Engineer: The target is a nuclear transport factor 2 family protein from Prauserella.

Target sequence: MREKRIWEVSMSGHFLAERALCTLENTGFQRGCESDFYAPYLDLLAPDISLEFGIPSGTPLQRSIRGKAAVEEFFVSGLHELFEELRVDGSVEFVGGRDKVAILGRESYRIRANGHRVEGKAFAVILEFADGLLVRDRRIKEMMEFVDAHRALSEGK

Starting minibinder: PSLEERLEEVLEEFEERLDELDTEDINPGVVKAAQFTINQQYDQAIDEGVTEQSIEDLAESVESAISFLKAVKEQ

The two are predicted to dock like this:
Amino acid sequence: MREKRIWEVSMSGHFLAERALCTLENTGFQRGCESDFYAPYLDLLAPDISLEFGIPSGTPLQRSIRGKAAVEEFFVSGLHELFEELRVDGSVEFVGGRDKVAILGRESYRIRANGHRVEGKAFAVILEFADGLLVRDRRIKEMMEFVDAHRALSEGK
Amino acid sequence: PSLEERLEEVLEEFEERLDELDTEDINPGVVKAAQFTINQQYDQAIDEGVTEQSIEDLAESVESAISFLKAVKEQ
Repeated sequence: MREKRIWEVSMSGHFLAERALCTLENTGFQRGCESDFYAPYLDLLAPDISLEFGIPSGTPLQRSIRGKAAVEEFFVSGLHELFEELRVDGSVEFVGGRDKVAILGRESYRIRANGHRVEGKAFAVILEFADGLLVRDRRIKEMMEFVDAHRALSEGK
Repeated sequence: PSLEERLEEVLEEFEERLDELDTEDINPGVVKAAQFTINQQYDQAIDEGVTEQSIEDLAESVESAISFLKAVKEQ
């Protein structure tokens, strides 16, 4: 057995301990577990990370979020202001090259603004790396129902 | 084995195959993105209650991740 495998087994044990702690103190969708749940992603962020959503303007989802602190705040707090019960449906697919990976799949969530659940919505997340750090995260998603919900709310002001 | 134990076996197989792949020549961010995505799907299944379908879904995602990383390594 290579010494690298010994270290990776030890890291797996640490990962399981972190999940057990989150399960004991906070179940799933509690705000206190979000930073632990996203920590591996947040640890990859370059200082000048650009998080981009390919959606129409005019919703509370910002189309461009820049900087590590702002992206961290989005994943720890902002997501749950917009969505509930966000989950991946089925499997995901990975494509790309040396410094860029696209992750493709389908997702389901509840739109917090109107309580409507949507299912099976296609997504693509394109991650770009420089020097091992994430410099750009582009998210292209089927979000017509989310957009329509916020257009309806805006019209009923 | 329990459904949760079977799901864990899929994650362990991913980790073993990743180690065998020898990813030192691959951008570490790309490897970590794959690891994060697979672990996130594993965590989702545990949180929701593991099913035969979620085990199959994770296994399919693992196959795609490994195939992707192999293709990257060959470039």

All structures and outcomes here are computed rather than measured.

The first candidate gives the binder alanine in place of Gly29, asparagine in place of Ser64 and valine in place of Phe68. What did those residues touch?

Analyst: On the target, Gly29 grazed Leu44, Phe129 and Gly132, Ser64 hydrogen-bonded to the Phe94 backbone, and Phe68 covered Phe94, Val95, Gly96 and Val101. The candidate ranks far lower than the starting design, which stays the reference. No reliable pose emerges. Valine probably cannot cover the same strand surface, though any of the edits could contribute.

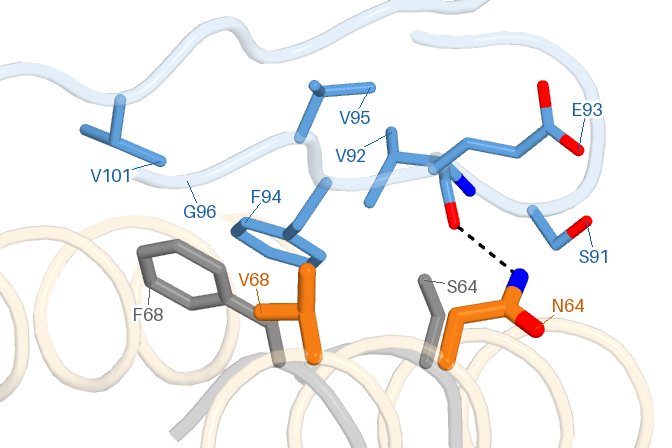
Valine in place of Phe68 and asparagine in place of Ser64 near target Phe94 and Val101, with old side chains gray, new ones orange and target residues blue. Here and below, any dashes link polar atoms that lie close in one sampled model; the text goes by what most predictions agree on, which may be fewer bonds.

Engineer: What about arginine in place of Glu20 and tryptophan in place of Gln44?

Analyst: Glu20 had no lasting contact, while Gln44 lay against the target's Arg87 and Val88, hydrogen-bonding to the latter's backbone. This ranks far lower. Arginine finds no partner. Tryptophan adds contact with target Phe29 and Phe37 but loses the hydrogen bond, which may matter more.

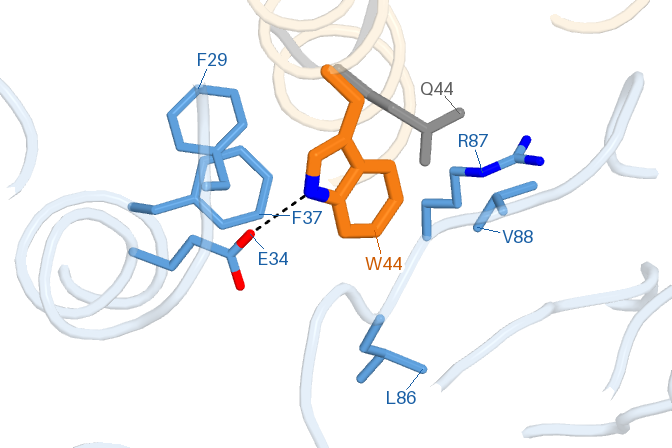
Tryptophan in place of Gln44, with target Phe29, Phe37, Arg87 and Val88.

Engineer: And glutamine in place of Glu15, with proline in place of Gln41?

Analyst: Glu15 brushed the target's Ser12, and Gln41 hydrogen-bonded to its Gly90 backbone. The pair ranks far lower. Glutamine still brushes Ser12, but proline loses the bond and the binder shifts. Proline may also distort the second helix, where it sits.

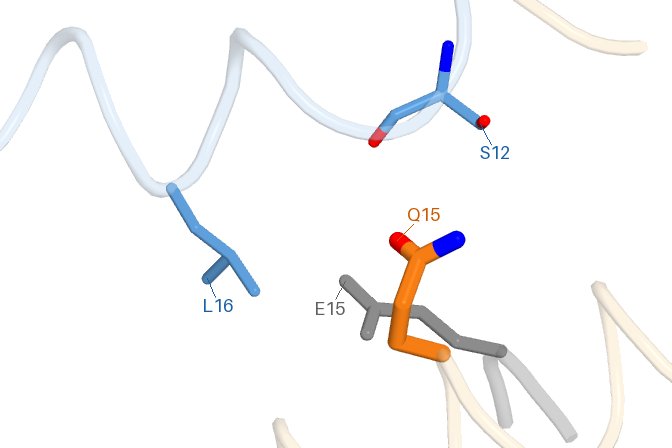
Glutamine in place of Glu15, with target Ser12 and Leu16.

Engineer: Next come tyrosine in place of Glu15, arginine in place of Lys32 and valine in place of Ala34.

Analyst: Glu15 skimmed target Ser12, Lys32 rested on target Leu44, and Ala34 only just reached target Phe94. This candidate ranks higher and becomes the reference, carrying all three edits forward. In a shifted pose, tyrosine has no steady partner, arginine keeps Leu44, and valine sits against Phe94. That fuller hydrophobic contact is a plausible cause, though it is not isolated.

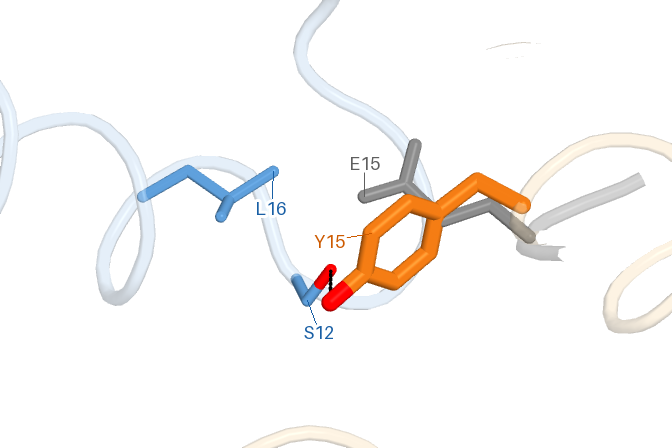
Tyrosine in place of Glu15, with target Ser12 and Leu16.

Engineer: How do leucine in place of Tyr42 and aspartate in place of Ser64 fare?

Analyst: Tyr42 made no stable contact, and Ser64 bonded to the target's Phe94 backbone. They rank lower than the reference. Leucine grazes target Phe15 and Arg19. Aspartate keeps the bond but brings its negative charge close to target Glu93, so repulsion is a likely cost.

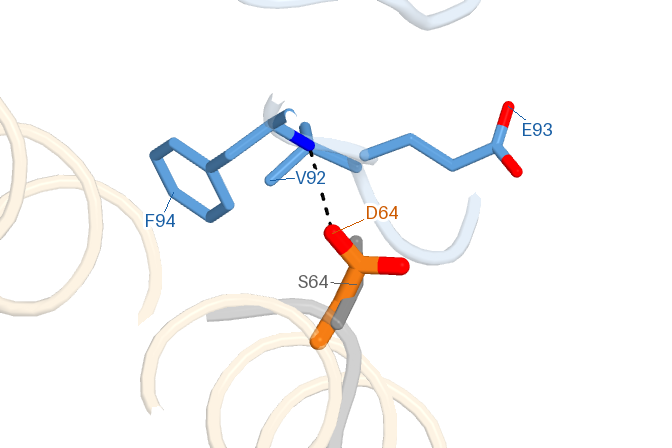
Aspartate in place of Ser64, with target Val92, Glu93 and Phe94.

Engineer: Suppose we have arginine in place of Asp19 and arginine in place of Ser61.

Analyst: Asp19 lightly touched the target's Met11, and Ser61, in the third helix, hydrogen-bonded to its Val92 backbone. The result ranks far lower, with no dependable pose. A long arginine may not fit where serine approaches the backbone so closely.

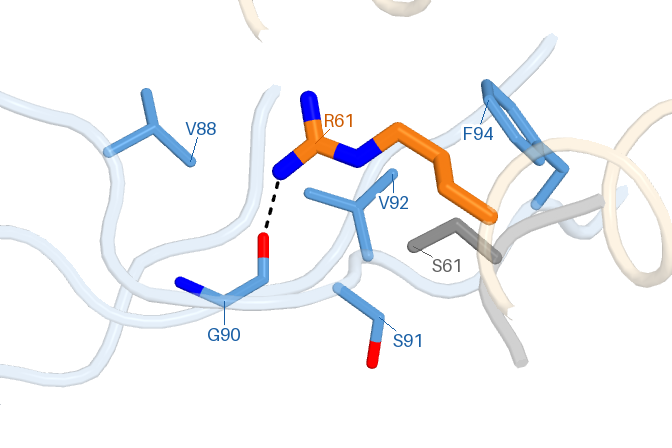
Arginine in place of Ser61, with target Ser91, Val92 and Phe94.

Engineer: What of glutamine in place of Glu8, asparagine in place of Asp57 and leucine in place of Ala65?

Analyst: Glu8 had no regular partner, Asp57 lay on the target's Gly90 and Ser91, and Ala65 on its Phe94. Together they rank far lower. Glutamine stays free and leucine still meets Phe94, but the pose shifts, and both asparagine and the binder's Glu60 lose their packing against Ser91. Leucine's bulk could be displacing the helix.

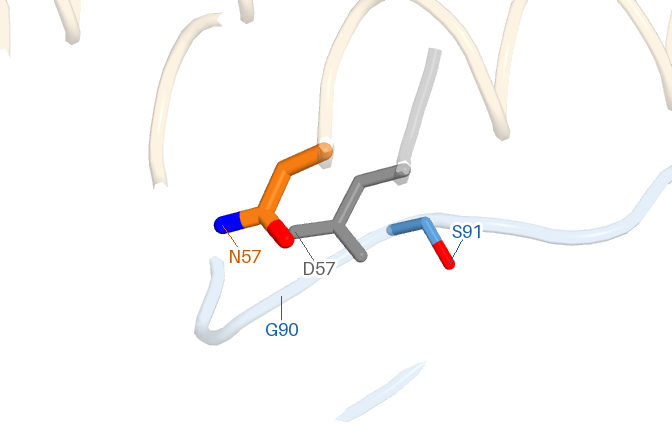
Asparagine in place of Asp57, with target Gly90 and Ser91.

Engineer: Now take alanine in place of Gly29 and leucine in place of Gln44.

Analyst: Gly29 skirted target Leu44, Phe129 and Gly132, while Gln44 touched target Arg87 and bonded to the Val88 backbone. This ranks far lower. The binder shifts, with alanine against Phe129 and Gly132 and leucine against target Phe37. Leucine's side chain cannot hydrogen-bond, which probably hurts, and alanine may crowd its site.

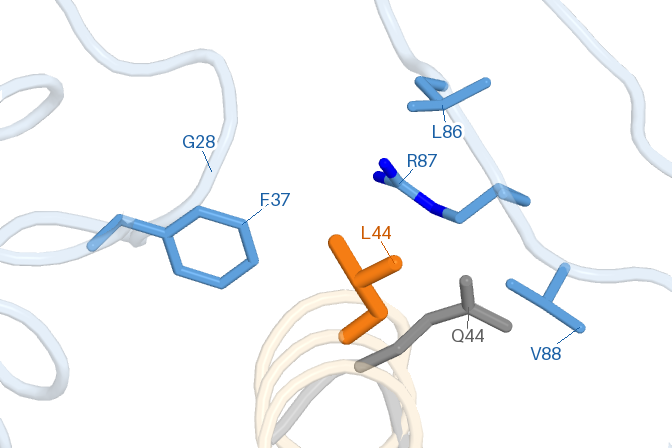
Leucine in place of Gln44, with target Phe37, Arg87 and Val88.

Engineer: And phenylalanine in place of Gln44, with lysine in place of Glu48?

Analyst: Gln44 held the target's Val88 backbone, and Glu48 formed a salt bridge with its Arg87. The candidate ranks lower. It adopts a different pose, with phenylalanine on target Met144, Glu145 and Asp148, and lysine pairing with Asp148. Losing both polar links likely makes the original site less attractive.

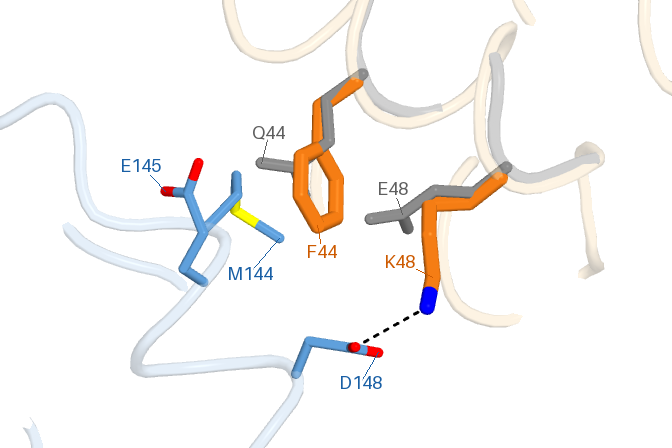
Phenylalanine in place of Gln44 and lysine in place of Glu48 near target Met144, Glu145 and Asp148, with the old binder overlaid on the new pose.

Engineer: What happens with methionine in place of Val30, histidine in place of Arg32 and aspartate in place of Phe68?

Analyst: On the target, Val30 met Asp99 and Phe129, Arg32 met Leu44, and Phe68 spanned Phe94 to Gly96 and Val101. These edits rank far lower. The pose moves, methionine reaches target Pro40, and histidine touches target Phe37 and bonds to Glu25. Aspartate has no steady contact, suggesting that a small charged group suits this largely nonpolar patch poorly.

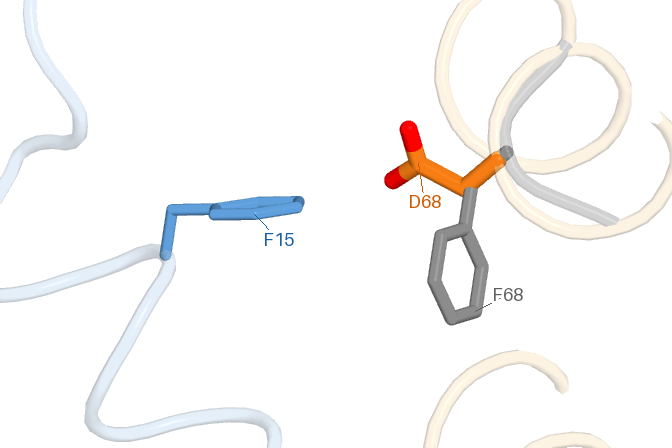
Aspartate in place of Phe68, with target Phe15 and the old binder overlaid on the new pose.

Engineer: Consider glutamine in place of Asp19, valine in place of Pro28 and asparagine in place of Asp43.

Analyst: Asp19 grazed target Met11, Pro28 grazed target Gly132, and Asp43 made a salt bridge with target Arg19. This ranks about level with the reference, which stays. The pose shifts, glutamine loses touch, valine still grazes Gly132, and asparagine brushes target Thr23 and Leu24. The salt bridge appears dispensable.

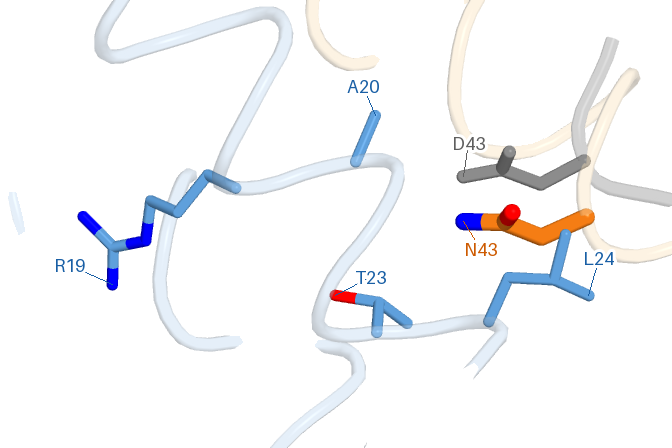
Asparagine in place of Asp43, with target Arg19, Thr23 and Leu24.

Engineer: How about lysine in place of Pro28, isoleucine in place of Ala33 and tyrosine in place of Glu60?

Analyst: On the target, Pro28 brushed Gly132, Ala33 lightly touched Leu44, Val101, Leu127 and Phe129, and Glu60 hydrogen-bonded to Ser91. The combination ranks far lower. The binder docks differently, with lysine unpartnered, isoleucine on target Ala122 and Phe123, and tyrosine on target Arg63. Losing the Ser91 bond may contribute, but the edits cannot be separated.

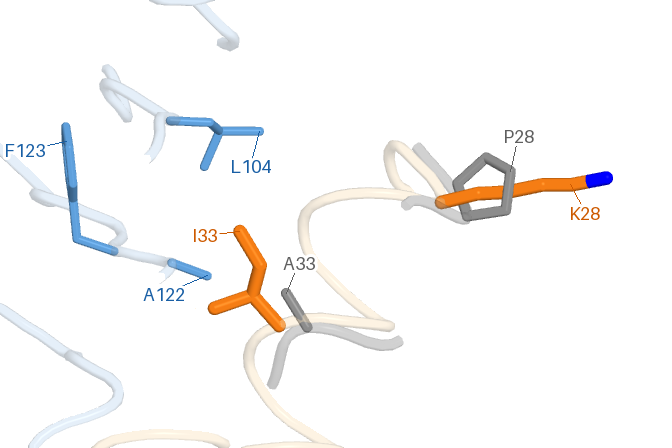
Isoleucine in place of Ala33 and lysine in place of Pro28, with target Leu104, Ala122 and Phe123 and the old binder overlaid on the new pose.

Engineer: Then methionine in place of Ile38 and isoleucine in place of Ser64?

Analyst: Ile38 leaned on the target's Phe94, and Ser64 bonded to that residue's backbone. The two rank far lower. Methionine keeps Phe94, while isoleucine meets target Glu93 without the bond, and binder Thr37 loses target Ile103. A branched nonpolar group seems ill suited to this exposed backbone.

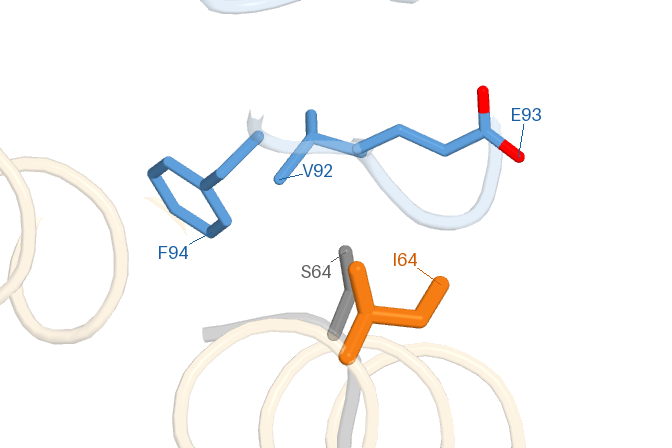
Isoleucine in place of Ser64, with target Val92, Glu93 and Phe94.

Engineer: What about glycine in place of Leu11, glycine in place of Phe36 and asparagine in place of Asp43?

Analyst: Leu11 had no consistent target contact, Phe36 lay on target Pro40 and Tyr41, and Asp43 paired with target Arg19. The ranking is essentially unchanged, and the reference stays. The pose shifts, neither glycine makes steady contact, and asparagine skims target Arg19 and Ala20. The contacts do not explain why losing the ring costs so little.

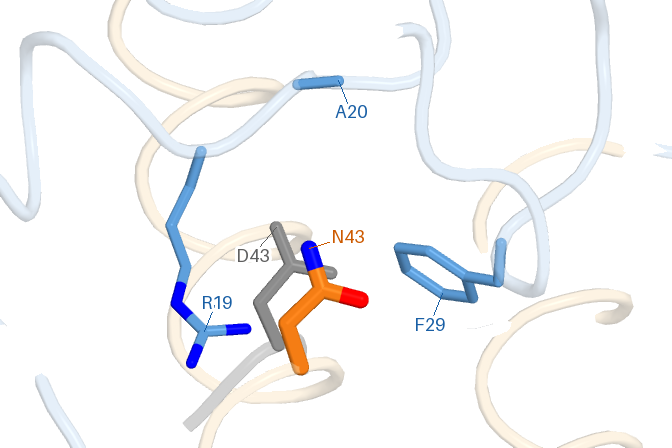
Asparagine in place of Asp43, with target Arg19, Ala20 and Phe29.

Engineer: And threonine in place of Ser61, with threonine in place of Ser64?

Analyst: The serines bonded to the target backbone at Val92 and Phe94, respectively. Small as the edits are, the candidate ranks far lower. Both threonines bond to Val92, the Phe94 bond disappears, and binder Ile38 loses its contact with Phe94. The added methyl groups probably disturb a tight fit.

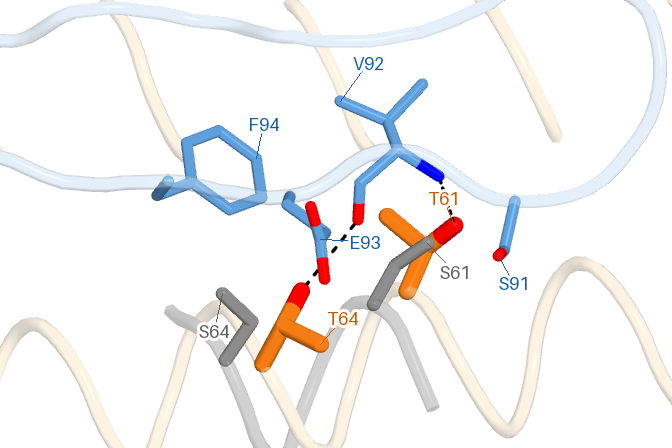
Threonine in place of Ser61 and of Ser64, with target Ser91, Val92, Glu93 and Phe94.

Engineer: Take phenylalanine in place of Val34 and asparagine in place of Asp57.

Analyst: Val34 sat against the target's Phe94, and Asp57 against its Gly90 and Ser91. This ranks far lower. Asparagine keeps both partners and phenylalanine adds target Val101, but the binder shifts and loses packing against target Arg87, Gly97 and Asp99. The ring may be too large, although asparagine could share the cost.

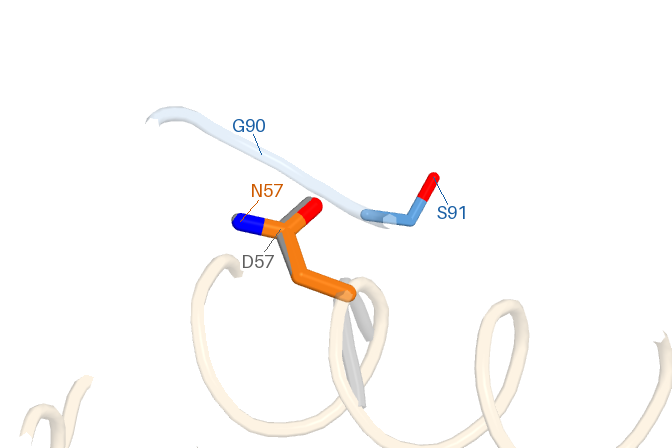
Asparagine in place of Asp57, with target Gly90 and Ser91.

Engineer: What do isoleucine in place of Ala33 and lysine in place of Asp43 do?

Analyst: Ala33 only skimmed target Leu44, Val101, Leu127 and Phe129, and Asp43 paired with target Arg19. This candidate ranks higher, so both edits enter the reference. Isoleucine nestles against Leu44, Leu127 and Phe129, while lysine has no steady partner. Filling that hydrophobic site plausibly outweighs lost contacts with target Arg19, Asp99 and Ile103. The same isoleucine appeared in a far lower candidate, so the accompanying edits evidently matter.

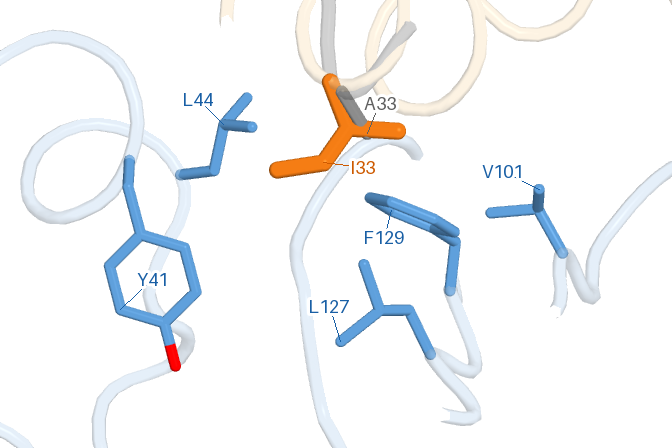
Isoleucine in place of Ala33, with target Leu44, Val101, Leu127 and Phe129.

Engineer: How about phenylalanine in place of Glu16, tyrosine in place of Gln44 and serine in place of Asp47?

Analyst: Glu16 had no stable partner. On the target, Gln44 touched Arg87 and bonded to the Val88 backbone, and Asp47 rested on Thr23 and Leu24. Against the new reference, this ranks far lower. Phenylalanine grazes target Ile6 and Trp7, serine moves to Thr27, and tyrosine meets Thr27, Phe37 and Arg87. Like every other replacement for Gln44, it loses the Val88 bond, a likely shared cost.

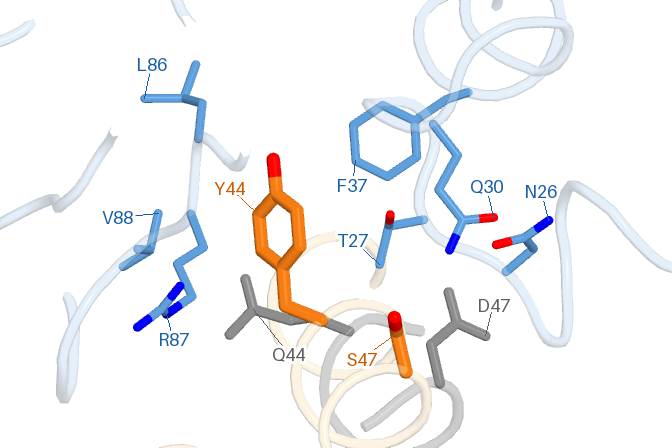
Tyrosine in place of Gln44 and serine in place of Asp47, with target Thr27, Phe37, Arg87 and Val88.

Engineer: And tyrosine in place of Gln35, with aspartate in place of Ser61?

Analyst: Gln35 made no lasting contact, and Ser61 bonded to the target's Val92 backbone. The pair ranks lower. Tyrosine reaches target Met11, and aspartate keeps the bond while touching target Ser91. Those contacts do not explain the drop, though a charge may be costly in so close a space.

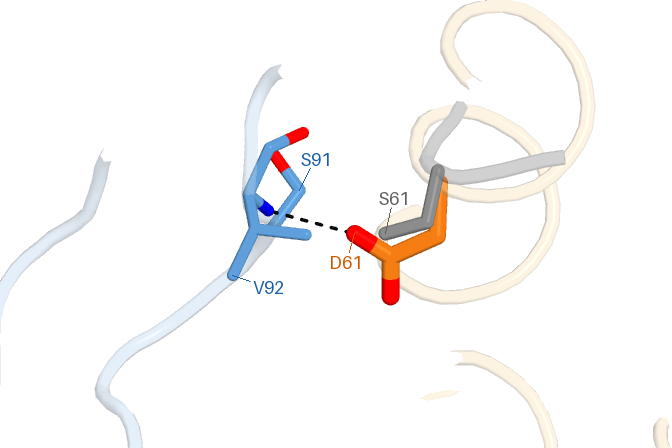
Aspartate in place of Ser61, with target Ser91 and Val92.

Engineer: Which design is best overall?

Analyst: It has tyrosine in place of Glu15, arginine in place of Lys32, isoleucine in place of Ala33, valine in place of Ala34 and lysine in place of Asp43. It ranks higher than the start, with a confidently predicted interface.

Final sequence: PSLEERLEEVLEEFYERLDELDTEDINPGVVRIVQFTINQQYKQAIDEGVTEQSIEDLAESVESAISFLKAVKEQ

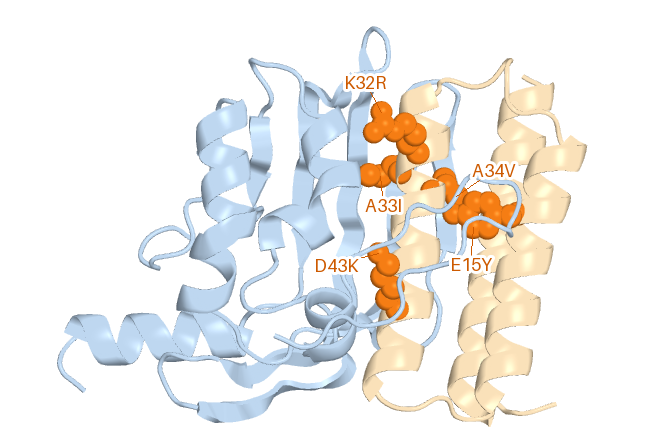
The final complex, with the target pale blue, the binder pale orange and side chains that differ from the start as orange spheres.

Engineer: What does this target want from a binder?

Analyst: Edits came in groups, so individual roles are inferred. The predictions favor medium-sized hydrophobic side chains on the binder's second helix: Ile33 against target Leu44, Leu127 and Phe129, and Val34 and Ile38 against target Phe94. On the third helix, they favor a small Ala65 and an aromatic Phe68 over the target's strand surface.

They also favor polar links to the target backbone, from Gln41 to Gly90, Gln44 to Val88, Ser61 to Val92 and Ser64 to Phe94. Binder Glu48 and Glu60 add links to target Arg87 and Ser91. Binder Phe36 and the salt bridge to target Arg19 seem less important.

The predictions argue against enlarging either serine, placing negative charge beside target Glu93, trading Gln44 for a hydrophobic or aromatic residue, shrinking Phe68, putting proline within the second helix, or filling binder position 34 with a large ring.